Substitutions in a minibinder against a Chloroflexota F5/8 type C domain

The starting design is a 68-residue minibinder that lies against the strands of an F5/8 type C domain-containing protein from a Chloroflexota bacterium.

Target sequence: MSAMRKRRLDQPKTAGEASALDLTRLATVAYSSEDPAHPVEHLVDGSAGPGGSRWAAAQPDTVEHIVVEFDRPQSVTRLAYEVEETERERTQEVHVEVSNDGGKTYRRVLVQEYTFSPGGATFQREDVRLEARDISHLRLTIVPNKHGSGVATLTSLRLYS

Starting design: MRPALLIIRNRGNLRRTILFVDDDRTEYTPSSNEGTYVVRIEDGKPVLRVDDRIDPADVTVELIEVDD

Backbone model:
């Protein structure tokens, strides 16, 4: 009988369980648009949780893309991202795709949607295992208005090896 | 590993995720400002636990295997 690993839900994972990738050193982050007050650098500035800094699209109701372009092939075993929406009832859908061929073809590895409601669900945190070996690109496609209306946002993006 | 659609609903809040499932190693721990969920796959079925901020009577979980 194998021993079961356990972790308290309210405790963060300990350092060293996975290696966080330093995207500022390993990659270029390409983006389809940004609000100048909420630039794409806010995805990787280390802020997390409610009230953290965010990337936001330049206009409401536009489908957006964020592409992590690795300098060298990189394996990613886990992806975490966060979204905060406190003012609008809307559903945001996020697709994650990866490429092994320099961004010429992509395969989908994650599709998530989450519905925000002011006064209710206003903060989404995702932490998902991925099987992505030796990828050159990881692309997020963000649909801000699968239901409702609003601006595409992300408050953090973290990738782990 | 196989793709599967996981659906978690807490009252009006909906989370839908396509995950790649491995019965021995799958653990998915999403959270929100309302609380944290832990989903494990046991015998091909989702097993859900929630933290003390979430009433388990308000939550449903479904796992639907999908074709690639």
């Amino acid at each position: 009988m194998s021993a079961m690993r356990k972790r308290r839900l309210d405790q963060p994972k300990t350092a060293g369980e996975a290696s966080a990738l330093d995207l500022t050193r390993l990659a270029t982050v390409a983006y389809s648009s940004e609000d100048p007050a909420h630039p794409v650098e806010h995805l990787v500035d280390g802020s997390a949780g409610p009230g953290g800094s965010r990337w936001a699209a330049a206009q409401p109701d536009t489908v957006e893309h964020i592409v992590v372009e690795f300098d060298r092939p990189q394996s990613v075993t886990r992806l975490a991202y966060e979204v905060e929406e406190t003012e609008r009832e809307r559903t945001q859908e996020v697709h994650v795709e990866v490429s092994n061929d320099g961004g010429k073809t992509y395969r989908r590895v994650l599709v998530q949607e989450y519905t925000f409601s002011p006064g209710g669900a206003t903060f989404q945190r995702e932490d998902v295992r991925l099987e992505a070996r030796d990828i050159s690109h990881l692309r997020l496609t963000i649909v801000p208005n699968k239901h409702g209306s609003g601006v595409a946002t992300l408050t953090s993006l973290r990738l782990y090896s | 590993m196989r793709p599967a659609l996981l659906i978690i609903r807490n009252r009006g809040n909906l989370r839908r995720t396509i995950l790649f499932v491995d019965d021995d190693r799958t653990e998915y721990t999403p959270s929100s400002n309302e609380g944290t969920y832990v989903v494990r796959i046991e015998d091909g079925k989702p097993v859900l636990r929630v933290d003390d901020r979430i009433d388990p009577a308000d939550v449903t979980v479904e796992l639907i295997e999908v074709d690639d």

Binder strand 2 pairs through its backbone with target V111, E113 and T115, while strand 3 pairs with the target stretch around R125. Between these edges, binder R15 forms a salt bridge with target E126, and binder Y28 hydrogen-bonds to target Q112 and E126. Binder N33 and E34 meet the target loop at G120 to T122. All structures and effects on binding described here are model predictions, and experiments might show otherwise. Each variant is made from, and compared with, the working design, the best one so far.

1. The first variant combines R16->G and S31->N. Binder R16 pairs with the backbone of target E113 and packs against it, while S31 pairs with target R125. The variant ranks worse and has no reliable pose, so the starting design stays. Flexible glycine may loosen strand 2, or asparagine may fit poorly in strand 3; the two effects cannot be separated.

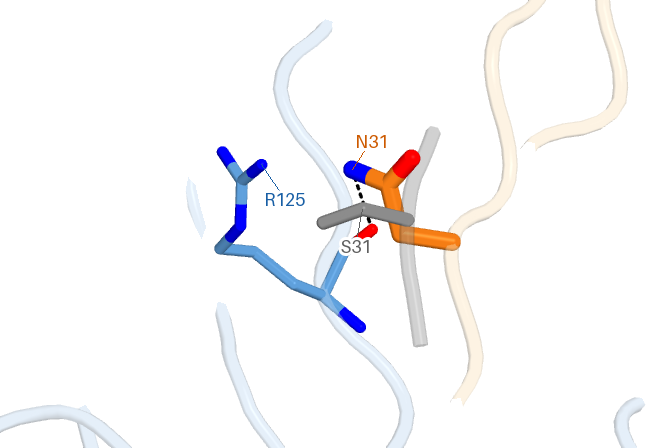
S31->N beside target R125, with the old side chain gray, the new one orange and target residues blue, as in all close-ups. Each close-up shows one of several predicted models, with close polar atoms joined by dashes; the description keeps to bonds found in a majority of the models.

2. P30->M replaces a strand 3 proline that grazes target R125 and E126, and Y37->M replaces a strand 4 tyrosine with no lasting target contact. The pair is predicted to stabilize the complex and enters the working design. Neither methionine adds contacts. Proline lacks a backbone NH and suits strands poorly, so its removal may regularize strand 3, although Y37->M could also contribute.

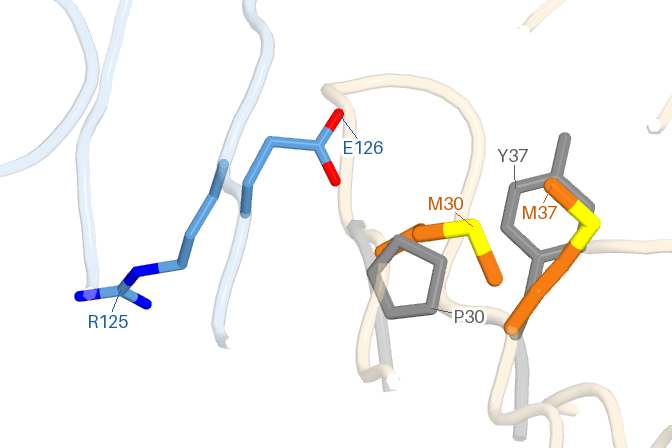
P30->M and Y37->M, shown with target R125 and E126.

3. I18->V shortens a residue that pairs with and packs against target V111, and S31->V alters the backbone partner of target R125. The predicted loss is large, and the binder cannot be placed with confidence. Valine generally favors strands, so reduced packing at position 18 or crowding at position 31 is a likelier cause than backbone preference.

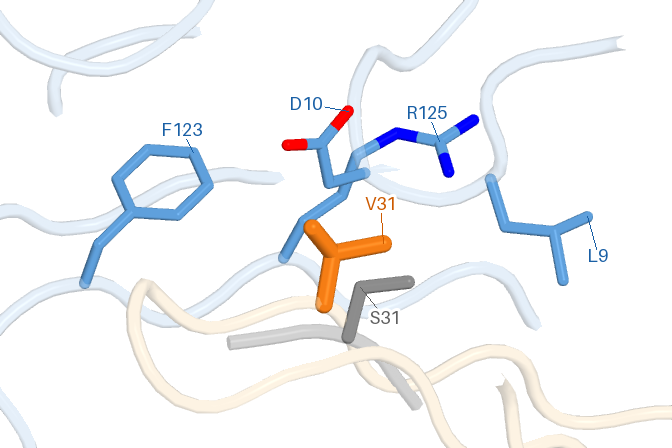
S31->V with target L9, D10, F123 and R125.

4. E27->D and T29->I both lie in strand 3, where E27 lightly touches target D127 to R129 and T29 pairs with target D127. This variant ranks worse. I29 keeps the pairing and reaches target P12, but D27 makes no stable contact, and binder R25 loses a backbone hydrogen bond to target R129. Aspartate, a poor strand former, may unsettle this end of the interface.

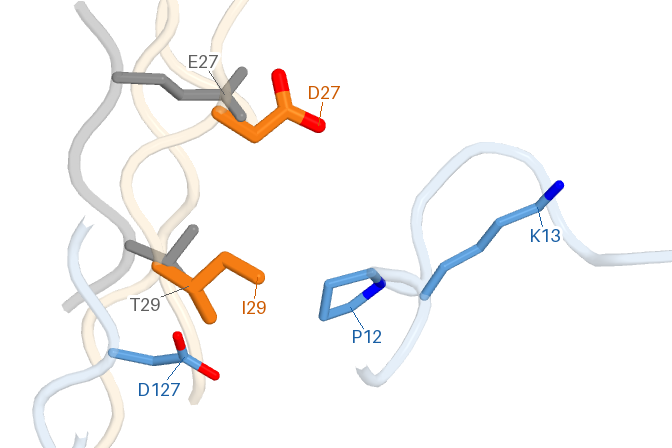
T29->I and E27->D with target P12, K13 and D127.

5. E34->D shortens a loop residue resting on target A121, and V38->T changes a strand 4 residue without persistent target contact. The result is a large predicted gain, and both are carried forward. Neither new residue holds on to the target. Instead, binder S32 gains hydrogen bonds to target Y114 and the F123 backbone, and binder R15 packs against target E126, while binder N33 gives up bonds to target G120 and F123. The loop may settle more favorably, though neither substitution can be credited alone.

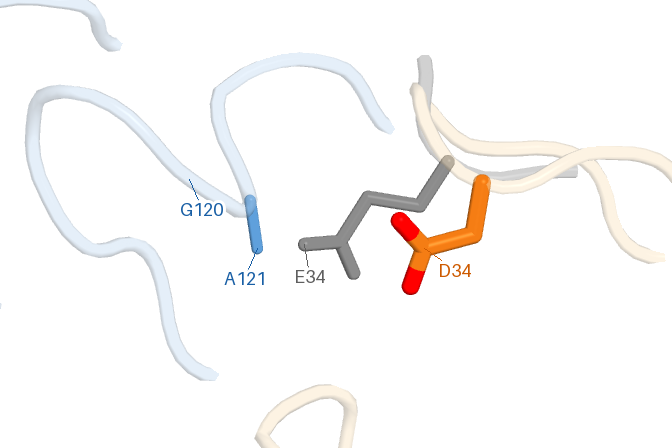
E34->D near target G120 and A121.

6. R15->Q is tested with E27->R. Binder R15 packs against target Y114 and forms the salt bridge with E126, and E27 now pairs with the backbone of target R129. The variant ranks far worse. Q15 retains only the Y114 contact, R27 brings positive charge close to target R129, and the new bonds from binder S32 disappear. Both substitutions plausibly spoil the match of charges.

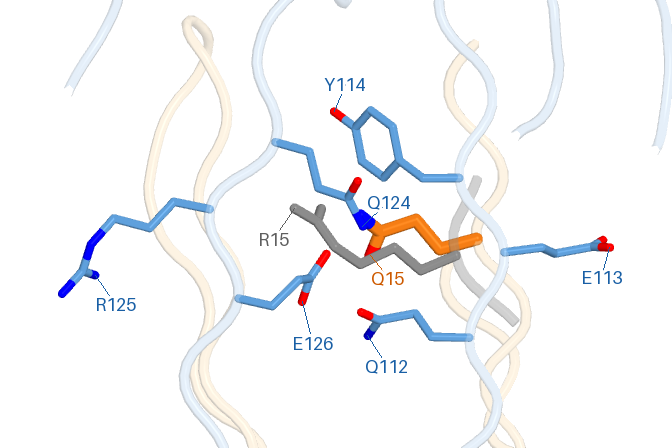
R15->Q with target Q112 to Y114 and Q124 to E126.

7. R25->K and Y28->F are chemically conservative. Binder R25 forms a salt bridge with target E131 near R129, while Y28 hydrogen-bonds to target Q112 and E126 and packs against E126 and V128. Together they are predicted to destabilize the complex strongly. K25 only brushes target R129, and F28 packs against target L110 and V128 without hydrogen bonds. Keeping the charge and the ring apparently does not replace the reach of arginine and the tyrosine hydroxyl.

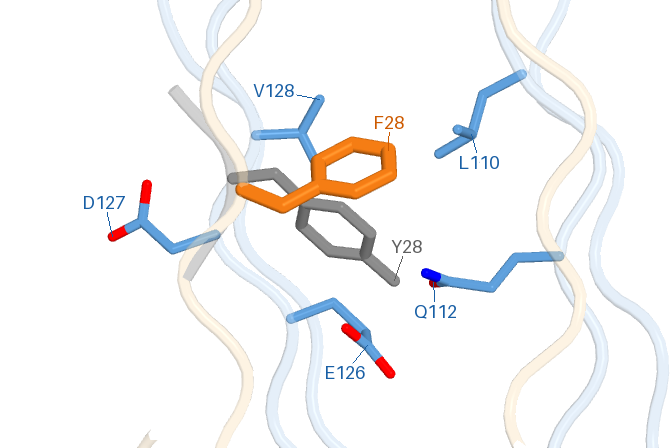
Y28->F with target L110, Q112 and E126 to V128.

8. P3->R changes a strand 1 residue with no regular target contact, and T29->I again replaces the partner of target D127. A large predicted loss follows. I29 preserves the pairing, but R3 approaches the like-charged target R108. Binder M1 and R25 lose their contacts with target E131, and binder E27 unpairs from target R129. Repulsion may shift the binder, although isoleucine, also present in variant 4, may share the blame.

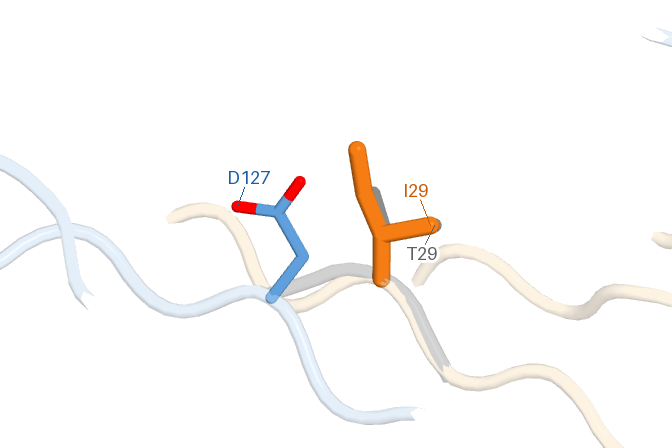
T29->I beside target D127.

9. R25->Q and E27->D replace, respectively, the salt-bridge partner of target E131 and the backbone partner of target R129. The variant ranks far worse. Q25 has no lasting contact, D27 hardly meets R129, and binder M1 also leaves target E131. Losing the bridge and the pairing together probably frees this end of the interface.

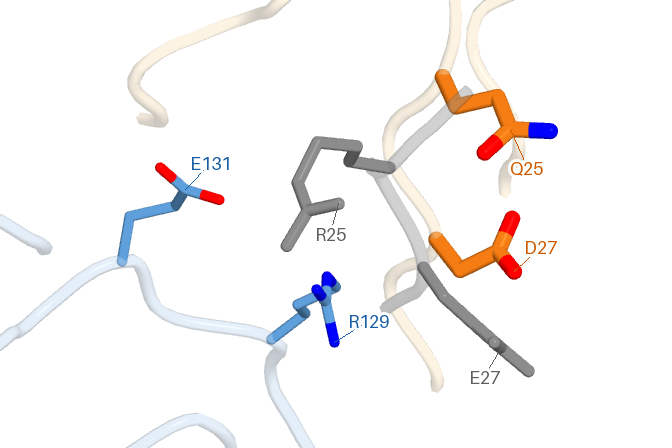
R25->Q and E27->D with target R129 and E131.

10. F20->V shrinks the side chain lying on target V109, while S31->W enlarges the one paired with target R125. The pair is predicted to destabilize the complex severely, and no dependable pose emerges. Valine may cover V109 less well, and tryptophan may be too bulky for close strand pairing.

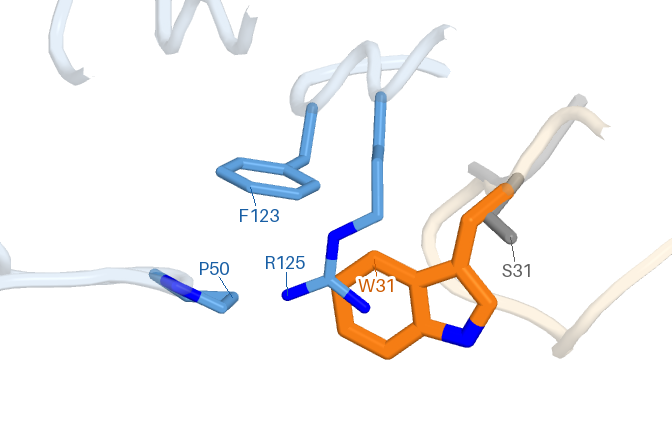
S31->W with target P50, F123 and R125.

11. R15->E reverses the charge that meets target E126, and S31->R lengthens the residue opposite target R125. The predicted loss is again large, with the binder's placement uncertain. If the original pose held, each new side chain would lie near a like charge, which offers a plausible explanation.

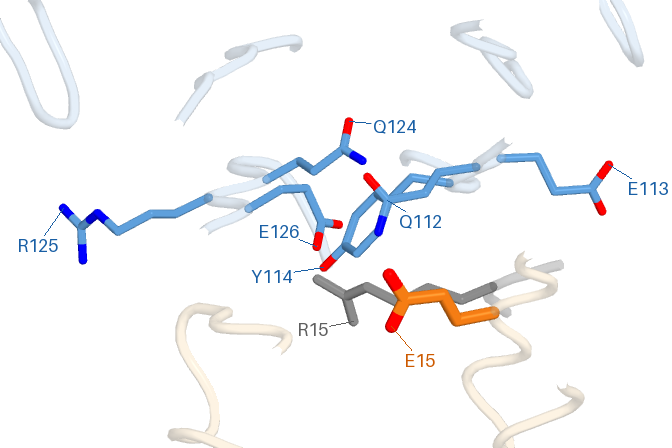
R15->E with target Q112 to Y114 and Q124 to E126.

12. I18->Y alters the contact with target V111, and Y28->R replaces the ring that engages target Q112, E126 and V128. This combination ranks far worse. Y18 keeps both pairing and packing, whereas R28 retains only the V128 contact, and binder R15 no longer packs against target E126. The lost tyrosine interactions seem the likelier cause, though a cost from Y18 is not excluded.

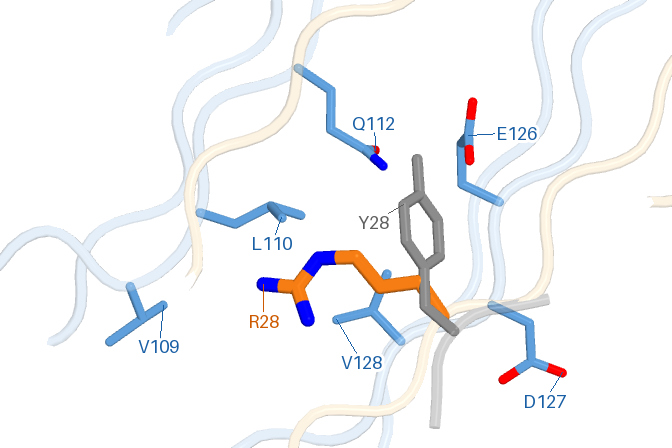
Y28->R with target V109, L110, Q112 and E126 to V128.

13. T29->Y and S31->Y put aromatic rings on the backbone partners of target D127 and R125. The variant brings a large predicted loss and no trustworthy pose. Every replacement of S31 so far is larger than serine and leaves the pose uncertain, suggesting limited room, although each comes with a second substitution.

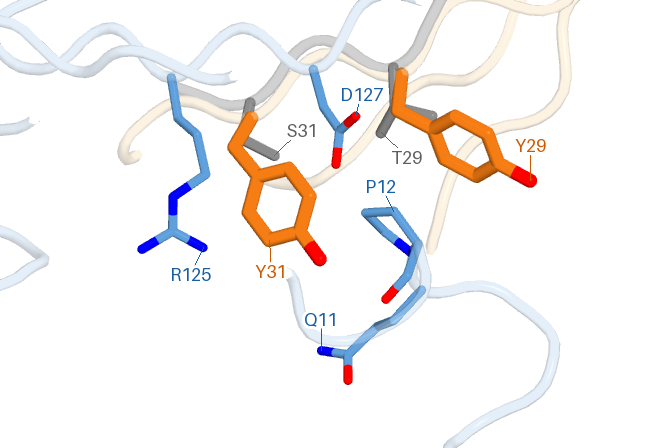
S31->Y and T29->Y with target Q11, P12, R125 and D127.

14. Y28->N removes the ring contacting target Q112, E126 and V128, and M30->D replaces a residue that only skims target R125 and E126. The pair is predicted to destabilize the complex markedly. N28 keeps both hydrogen bonds, but D30 presses against target Y114 and the like-charged E126, and binder R15 loses its salt bridge. A new bridge from binder E27 to target R129 does not compensate. The added acid probably disturbs the E126 site, and the missing ring may add to the cost.

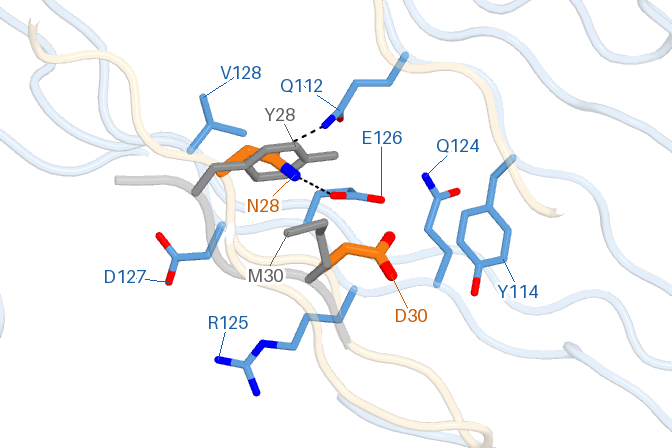
Y28->N and M30->D with target Q112, Y114 and Q124 to V128.

15. L14->V changes a strand 2 residue in marginal contact with target E113 to T115, and R49->E reverses a strand 5 charge that has no sustained target contact. The variant ranks better and becomes the working design. Neither residue gains contacts, while binder R16 loses a salt bridge to target E113 and binder Y28 its bond to target Q112. The contacts do not explain the gain; valine's preference for strands or the altered overall charge may contribute.

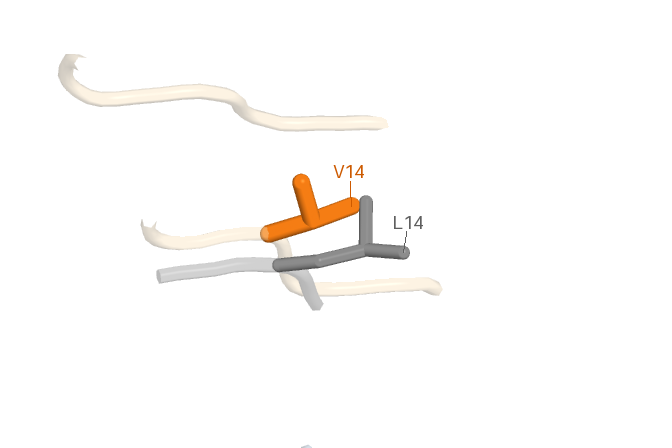
L14->V, with no target residue near enough to be drawn.

16. R25->Y and E27->A replace the residues that bridge to target E131 and pair with target R129. The outcome is a large predicted loss. Y25 packs against R129 without the bridge, and A27 only grazes target D127 to R129. The two interactions lost in variant 15 return, which suggests that they matter less than the anchoring at this end.

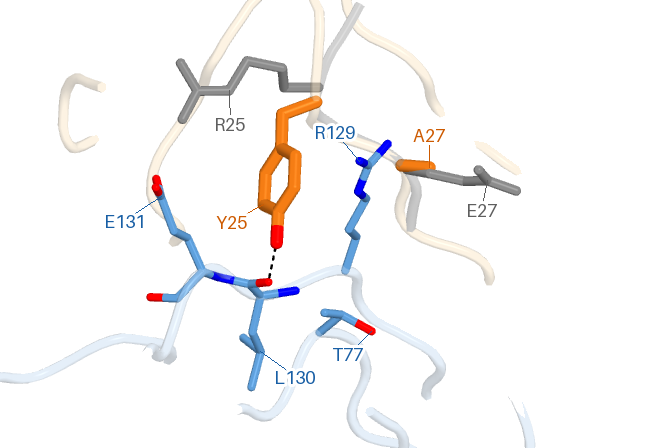
R25->Y and E27->A with target T77 and R129 to E131.

The best design overall is variant 15, which carries L14->V, P30->M, E34->D, Y37->M, V38->T and R49->E. It ranks far better than the starting design, and its interface is predicted with confidence.

Final design: MRPALLIIRNRGNVRRTILFVDDDRTEYTMSSNDGTMTVRIEDGKPVLEVDDRIDPADVTVELIEVDD

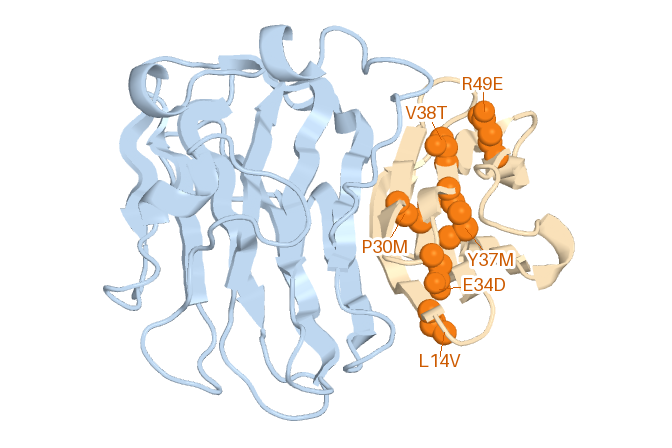
The final complex, with the target pale blue, the binder pale orange and side chains that differ from the start as orange spheres.

The predictions favor a binder that pairs with two target strands, through binder R16 and I18 to target E113 and V111, and through binder E27, T29 and S31 to target R129, D127 and R125. They favor arginine at binder positions 15 and 25 for target E126 and E131, and tyrosine at 28 to bond with target E126 and cover V128. Hydrophobic binder I18 and F20 cover target V111 and V109. Polar binder N13, T17 and N33, never varied, bond to target Y114, Q112 and the T122 to F123 segment.

Because substitutions come in pairs, individual preferences remain inferences. The predictions argue against enlarging binder S31, replacing binder E27 or T29 with the residues tried, and placing acids near target E126 or further basic residues near target R108, R125 and R129. The predicted gains all come from retaining the main anchors and changing peripheral residues, which may help the binder present its strands and loop to the target.